# Designing a minibinder against a rosid helicase domain

A tryptophan lying among phenylalanines marked the middle of the modelled binding site on this target, a helicase ATP-binding domain-containing protein from rosids. The binder was an 84-residue minibinder with two helices. Nothing was measured in a lab: structures and outcomes alike were computed predictions.

Target sequence: MDELTLTGCKEKEKKRLRDRRSKSAEGRRKEEETQWGSQSGGAVNVPLRDYQFAITKTALFSNTLVALPTGLGKTLIAAVIIYNYFRWFPEGKIVFAAPSRPLVMQQIEACHNIVGIPQEWTIDMTGQICPSKRANFWKTKRVFFVTPQVLEKDIQSGTCLSKYLVCLVIDEAHRAMGNYSYCVAVRELMSMPVQLRILALTATPGSKQPAIQQIIDNLYISTLEYRNDHDHDVSPYVHNRKIELIEVSTSFSLLKFVVCFF

Starting binder: MSREERMEAYMRELEELEEERREFLRRRRRKMDKIEDMFIRGEISEEELAERRRELRMKELPEVIRIVRRQLEVMEMLRILARQ

Computed backbone of the complex, before any changes:
Amino acid sequence: MDELTLTGCKEKEKKRLRDRRSKSAEGRRKEEETQWGSQSGGAVNVPLRDYQFAITKTALFSNTLVALPTGLGKTLIAAVIIYNYFRWFPEGKIVFAAPSRPLVMQQIEACHNIVGIPQEWTIDMTGQICPSKRANFWKTKRVFFVTPQVLEKDIQSGTCLSKYLVCLVIDEAHRAMGNYSYCVAVRELMSMPVQLRILALTATPGSKQPAIQQIIDNLYISTLEYRNDHDHDVSPYVHNRKIELIEVSTSFSLLKFVVCFF
Amino acid sequence: MSREERMEAYMRELEELEEERREFLRRRRRKMDKIEDMFIRGEISEEELAERRRELRMKELPEVIRIVRRQLEVMEMLRILARQ
């Protein structure tokens, strides 16, 4: 049974590759345009406020913790990051993790309605889905919406195809303390020789600095993007505080990226 | 140069960057076709196919980053000019 299934999968993949090669030059050009950069979607075509654009630039190229109050567009920033990595790495897999289903549904809506990630490539695994079905989705889909507990379980069991992960977005990142599922999952992923972009999102920027530092350490964050445009009394302090937070150890994340480029 | 002239120059640069992206994708497709042909012929395993694809993608990542960084820089300048 497993041998027959494996043989059928290999022959189907070989047939798919041969079929793609036989397409006309125009047909192949259209496929490539869809994969990397159509005129729709991505950073070029999505209207971003200036702070959202700046944060997106940072998050595309470094492991970033984004601390923005609710309603300032963290969901949009995450959708743009997910879409760009979806385009950049056609064989890559992207994970969005949030502790509750309402947060997951909000992000799904943004990914579909704002940046246009095709639903055929996405899967919501926050429901009651048996492990064997999840294993099949890990093989066939590209963008995964999970709870932290499902992510931890599937990474530990080897069900998640970790070596193909290129981007991990973590919502409510302030929960990344101690042995919470985010911490366990990220620790396991970082013990592997993988290339992984991490984007962490939180609405609690007023947390004590030591707690923020623990989140940064636990999630391998190299850059903090903090904005609070509604608090004029904090403006001078926010500048000084931002400088201190940017000093957070960038070496772990940057060194991993530099090594991988050469 | 006037604001409008600067905006036109940046828009032309975006068009040039798009052509660079398209040429890059055509070159990558040709390299990927060679790797995939080896798999189809049975010369490499499915695991080796995946690893060779990953290696090519990592080798070419600096060029992807260069194009994207410049696109983002140009878009930022256009946003600034549009608000003056």

That tryptophan was target Trp88. The binder's second helix ran past it and target Phe89, Phe61 and Phe53, with salt bridges toward either end, while the first helix rested against target Leu17 and its charged neighbours. Each variant was made from, and compared with, the best design so far, called the reference.

Variant 1. The short version for L25A with I65Q: likely worse binding. Binder Ile65, in the second helix, had leaned on target Phe61, while Leu25, in the first, had no consistent partner. The variant could not be placed reliably on the target. Both substitutions removed hydrophobic surface, but their effects could not be separated, and neither was kept.

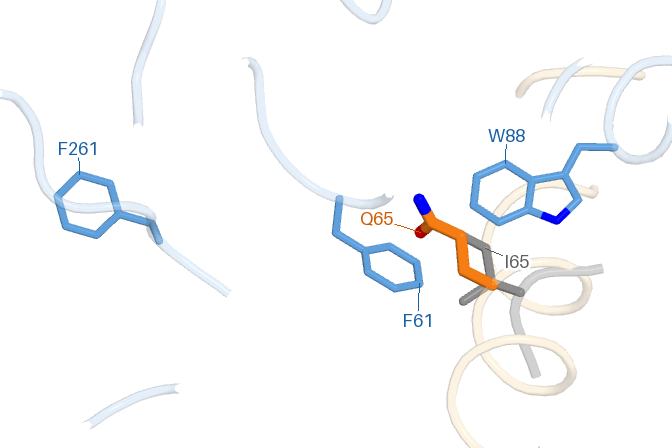
I65Q near target Phe61 and Trp88, with the old side chain in gray, the new one in orange and target residues in blue. Each close-up shows one of several predicted models, with close polar atoms joined by dashes; the text follows the consensus of the predictions, so the two can differ.

Variant 2. The predicted binding call for R28Q with E36H was a large loss. In the first helix, binder Glu36 had touched target Leu17 and paired with target Arg20, while binder Arg28 only grazed Trp88. Histidine lacks the negative charge for that salt bridge, but with two substitutions and an uncertain pose, the cause stayed open. Both were dropped.

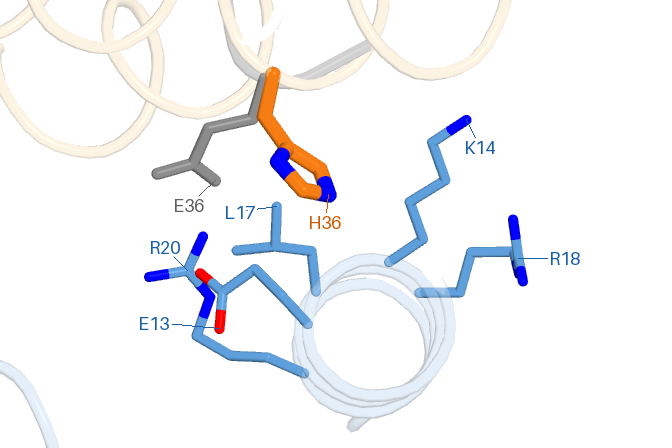
E36H laid onto the earlier design's pose, near target Leu17 and Arg20.

Variant 3. Per the model, R29K probably left recognition of the target intact. Binder Arg29, in the first helix, had sat near the like charge of target Arg20, and the lysine lay against target Arg28. Keeping a positive charge in positive surroundings plausibly changed little. The reference stayed.

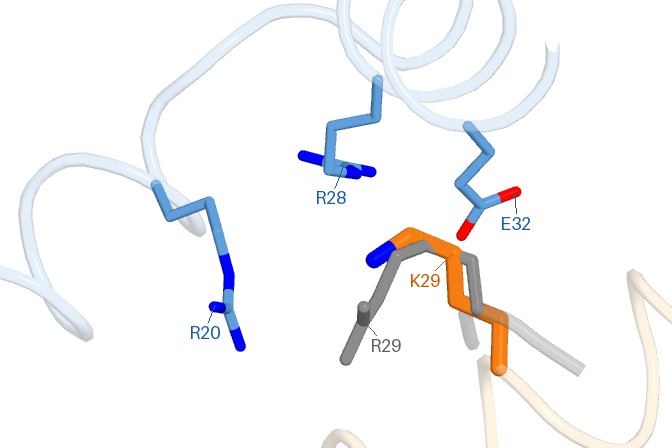
R29K with target Arg20, Arg28 and Glu32.

Variant 4. Introducing L61E into the binder decreased its predicted affinity. Leu61, in the second helix, had packed against target Phe89. No dependable pose emerged, but burying a carboxylate against an aromatic ring would presumably be costly. Leucine was retained.

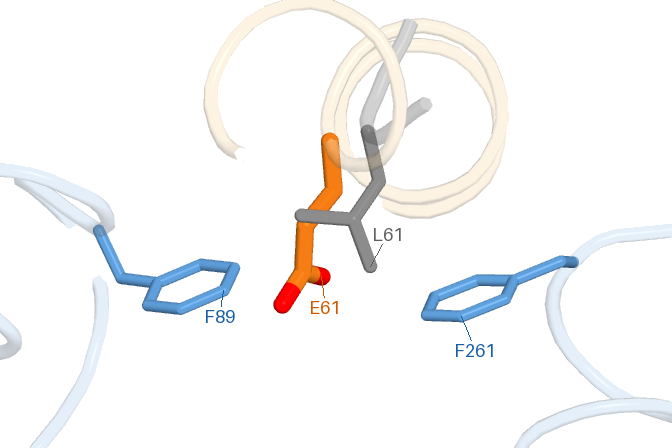
L61E laid onto the earlier design's pose, with target Phe89 and Phe261.

Variant 5. Consider F24V, I40W and M75A, which together greatly worsened modelled binding. Binder Ile40 had rested on target Leu17 and Arg18, and Met75 on target Phe53, while Phe24 had no regular contact. Tryptophan may have crowded the first helix's interface, or alanine left a gap under the second, but the pose was too uncertain to tell. None was kept.

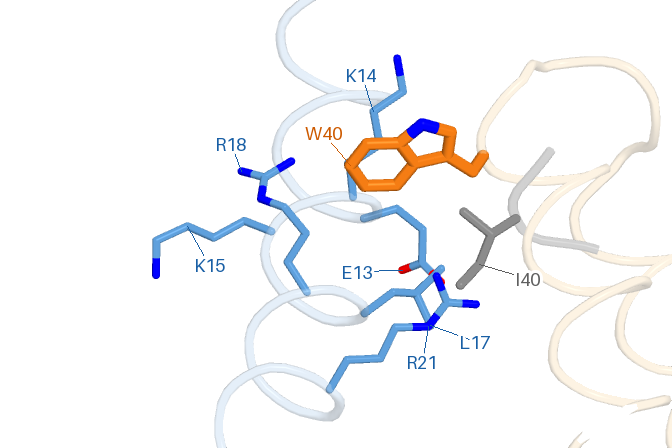
I40W with target Lys14, Leu17, Arg18 and Arg21.

Variant 6. The short version for A50V: likely much better binding. Early in the second helix, binder Ala50 had touched target Tyr164. Valine met target Glu91 instead, and binder Arg57 added packing to its salt bridge with that glutamate. The extra bulk may have settled this end of the helix in this particular design, though such modest changes hardly explained the size of the gain. This became the reference.

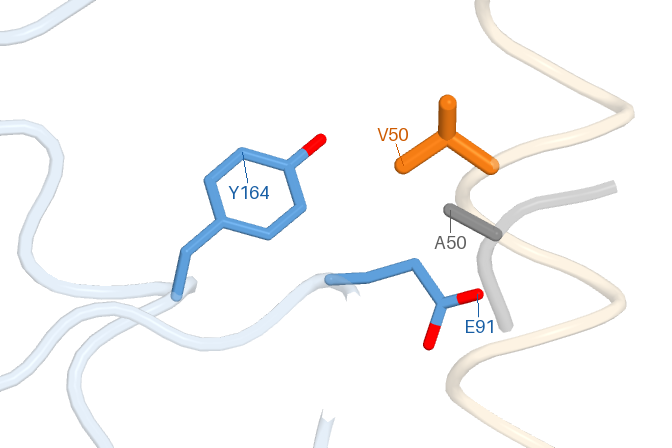
A50V with target Glu91 and Tyr164.

Variant 7. The computed call for F24Y was a large loss of binding. In the new reference, binder Phe24, in the first helix, lay against target Phe262. Tyrosine adds only a hydroxyl, which may have lacked room or a hydrogen-bond partner, although no trustworthy pose could confirm this. Phenylalanine stayed.

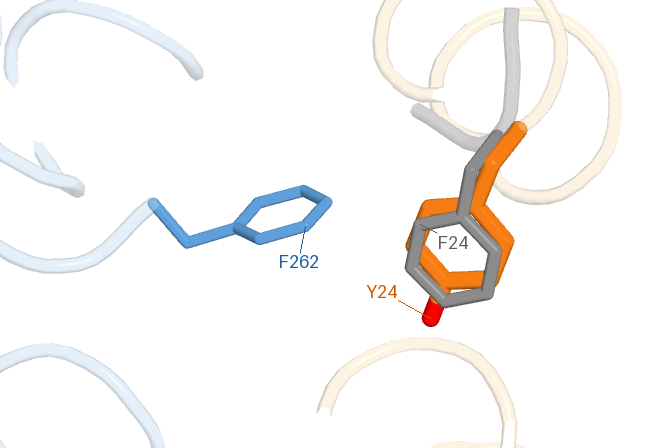
F24Y with target Phe262.

Variant 8. Per the model, R79D probably impaired recognition severely. Late in the second helix, binder Arg79 had done three jobs on the target: hydrogen bonding to the Leu48 backbone, pairing with Asp50 and packing against Phe53. The variant had no clear placement, but a short, negative aspartate would be expected to lose that reach and repel Asp50. It was discarded.

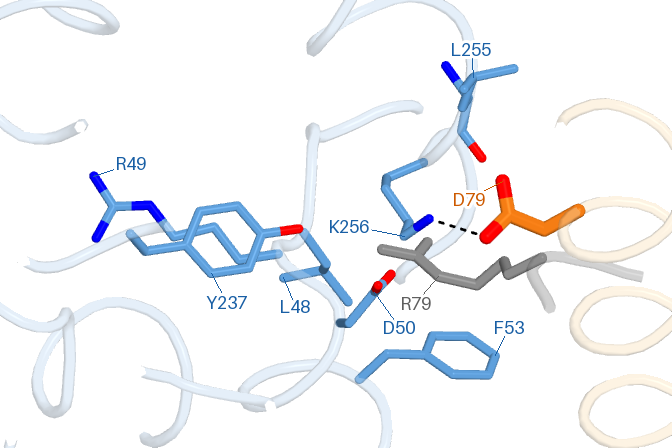
R79D with target Leu48, Asp50 and Phe53.

Variant 9. Introducing R57K, Q71A and R83Q sharply decreased predicted affinity. Along the second helix, binder Arg57 had lain across target Phe89, Pro90 and Glu91, Gln71 had touched target Phe257, and Arg83 had paired with target Asp50. Lysine may have been a poor substitute for arginine's broad, flat tip, but the pose was unresolved and no substitution was isolated. The reference held.

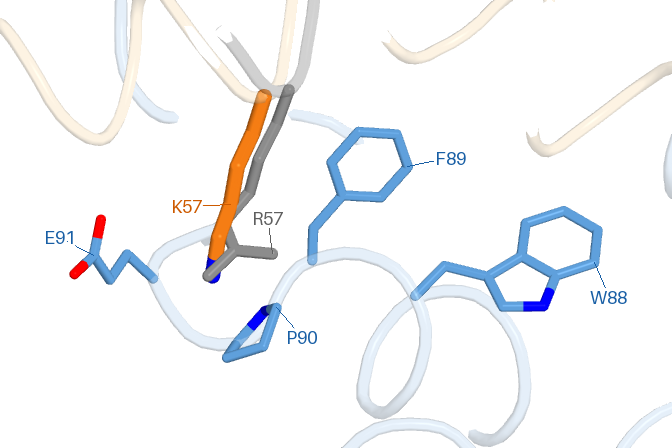
R57K with target Trp88, Phe89, Pro90 and Glu91.

Variant 10. Consider R21Y, which made predicted binding far worse. Binder Arg21, in the first helix, had rested against target Phe262. An aromatic ring might seem a natural partner there, and without a reliable pose the contacts did not explain the loss. The variant was set aside.

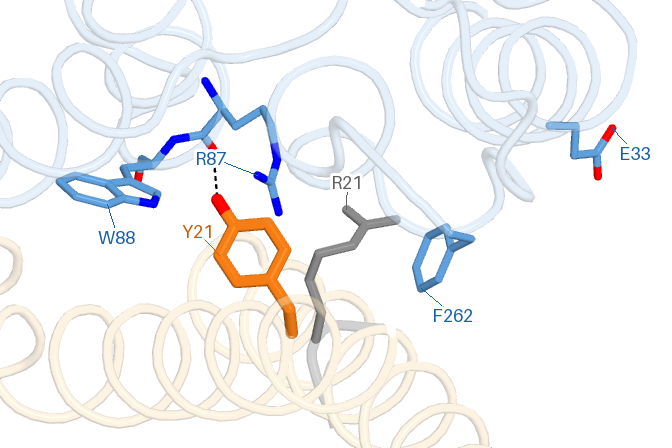
R21Y with target Glu33, Arg87, Trp88 and Phe262.

Variant 11. The short version for L61F with Q71A: likely far better binding. Where binder Leu61 had reached only Phe89, the new ring met target Tyr85, Trp88 and Phe89, and binder Ile65 also gained contact with Trp88. Ala71 gave up target Phe257. Fuller aromatic packing was the likelier explanation, consistent with glutamate's poor showing at position 61, though neither substitution was tested alone. Both entered the reference.

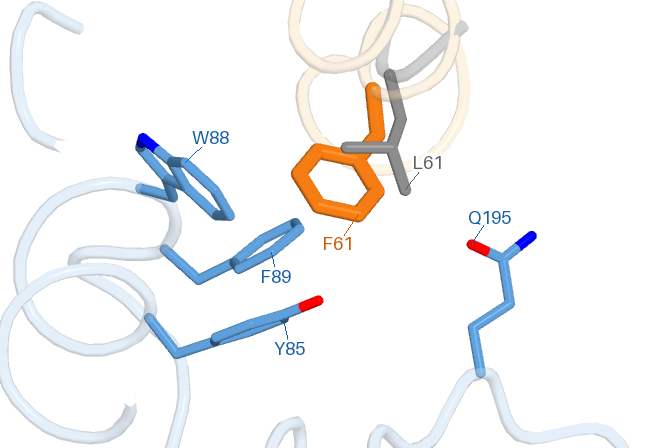
L61F with target Tyr85, Trp88 and Phe89.

Variant 12. The predicted binding call for R21Y, R54F and I65Q was a gain. Binder Arg54, in the second helix, had touched target Tyr164 and the similarly charged Lys163. In a shifted pose, Phe54 lay against target Glu91, Gly92, Tyr164 and Val166, plausibly trading repulsion for packing. Binder Tyr21 kept that position's contact with target Trp36 and exchanged Phe262 for Phe261, while Gln65 kept target Phe61 but lost Trp88. R21Y and I65Q had both appeared in poorer variants, so either Phe54 outweighed them or their new surroundings suited them. All three were carried forward.

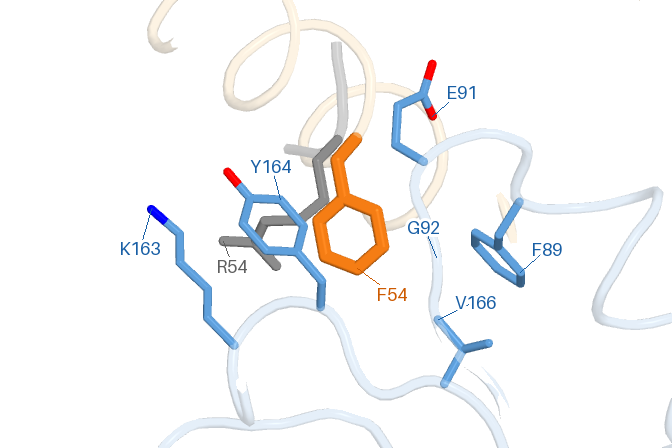
R54F with target Glu91, Gly92, Lys163, Tyr164 and Val166.

Variant 13. Per the model, R29K, V50L and E73R together probably left recognition intact. Binder Lys29 still faced target Arg20, Leu50 met target Glu91 and Tyr164 as valine had, and position 73 only brushed target Lys57 with either charge. Target Phe61 gained contacts with binder Phe61 and Arg69 but lost Leu72. These rearrangements apparently balanced out, and the reference stayed.

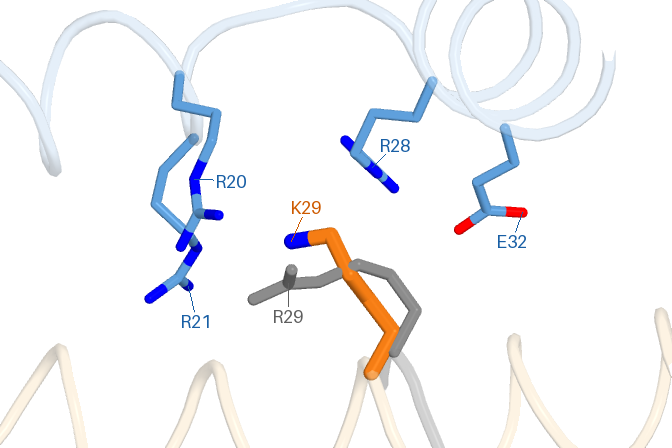
R29K with target Arg20, Arg21, Arg28 and Glu32.

Variant 14. Introducing E36L, R53Y and E55Y left predicted affinity about unchanged. The pose moved, taking binder position 36 from target Leu17 to Ala25. Binder Tyr53 rested on target Glu91, giving up arginine's salt bridges to Glu13 and Glu91 but also its closeness to the positive Arg16. Binder position 55 lost a faint contact with target Lys163. New packing by the first helix on target Phe252 may have offset the losses, which included binder Asp37's salt bridge to target Arg21. None was adopted.

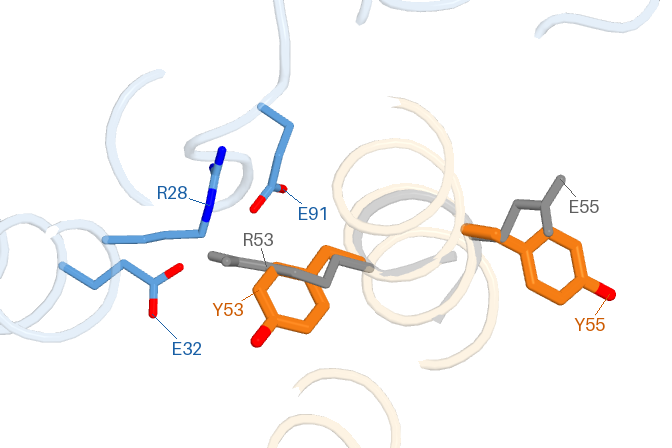
R53Y and E55Y, with the old binder laid onto the new pose, near target Arg28, Glu32 and Glu91.

Variant 15. Consider M11R with F39W, which left modelled binding essentially alone. In the first helix, binder Met11 had only skimmed target Leu254, and arginine found no lasting partner. Trp39 kept phenylalanine's contacts with target Glu13, Lys14 and Leu17 but lost Lys10 as the pose shifted. Either ring seemed able to cover that helix, and the reference was unchanged.

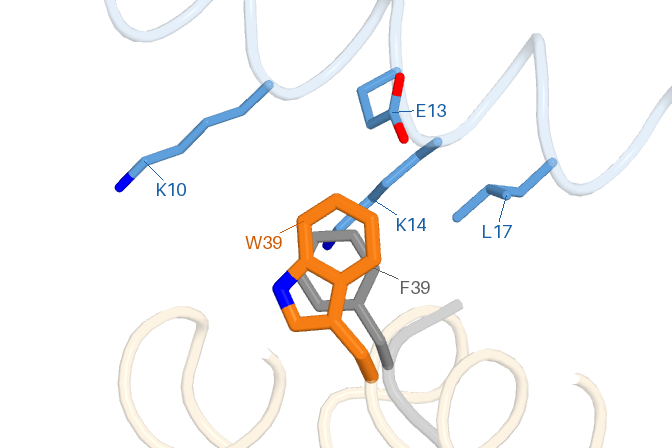
F39W with target Lys10, Glu13, Lys14 and Leu17.

Variant 16. The short version for Y21Q with V50A: likely no change in binding. Binder Gln21 let go of target Trp36 and Phe261, and Ala50 scarcely reached target Glu91 and Tyr164. Given valine's earlier benefit, the contacts did not explain this tolerance, though binder Phe54 and Phe61 may by then have steadied the helix. The reference kept Tyr21 and Val50.

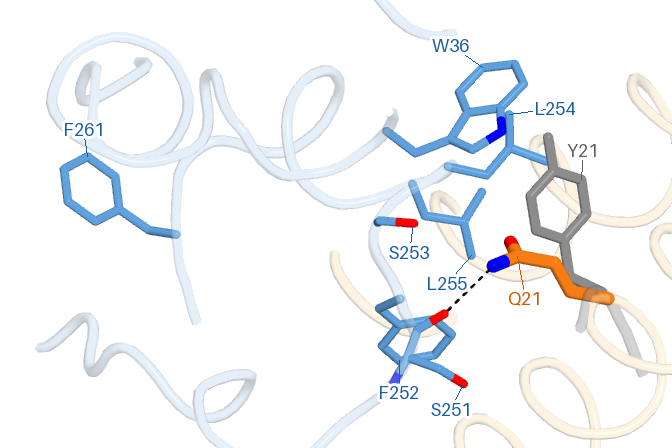
Y21Q with target Trp36, Phe252 and Phe261.

Variant 17. The computed binding call for R83L was no change. Near the binder's C-terminus, Arg83 had formed salt bridges with target Asp50 and Glu247, whereas leucine only grazed Asp50 and Leu245. Ion pairs at a helix end often compete with water, which may be why these were dispensable. The substitution was not adopted.

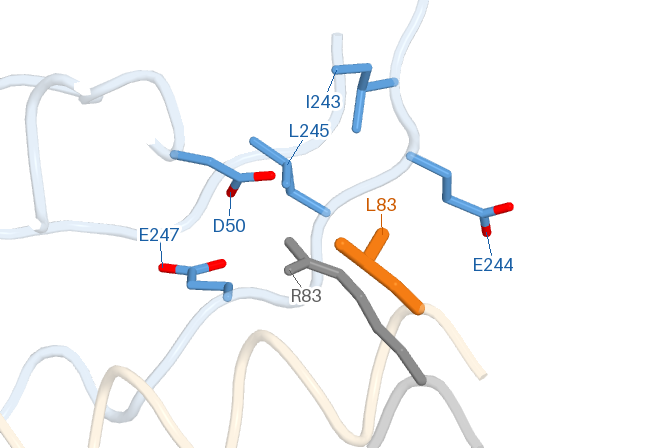
R83L with target Asp50, Leu245 and Glu247.

The best design overall was variant 12, predicted to bind far better than the start. It carried R21Y, A50V, R54F, L61F, I65Q and Q71A.

Final binder: MSREERMEAYMRELEELEEEYREFLRRRRRKMDKIEDMFIRGEISEEELVERRFELRMKEFPEVQRIVRRALEVMEMLRILARQ

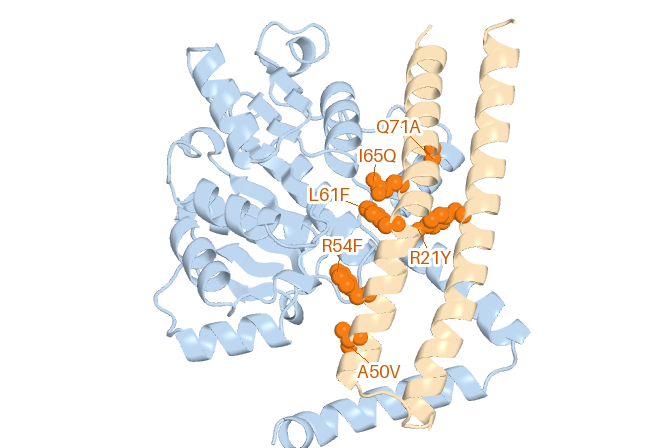
The whole final complex, with the target in pale blue, the binder in pale orange and side chains that differ from the start as orange spheres.

The predictions favored a binder whose second helix presented a broad nonpolar face: phenylalanine at position 61 against target Tyr85, Trp88 and Phe89, and another at 54 beside target Tyr164 and Val166, although each arrived with other substitutions. Valine at 50 helped greatly before those rings were present and seemed optional afterward. Among charged residues, the clearest preference was for binder Arg79 by target Asp50, with less direct support for Arg57 by target Glu91. On the first helix, the favored designs kept Phe24, Ile40 and an aromatic ring at 39. Binder positions 29 and 83 tolerated single substitutions, while tyrosine at 21 depended on its company. The predictions argued against acidic side chains at 61 or 79 and an added hydroxyl at 24.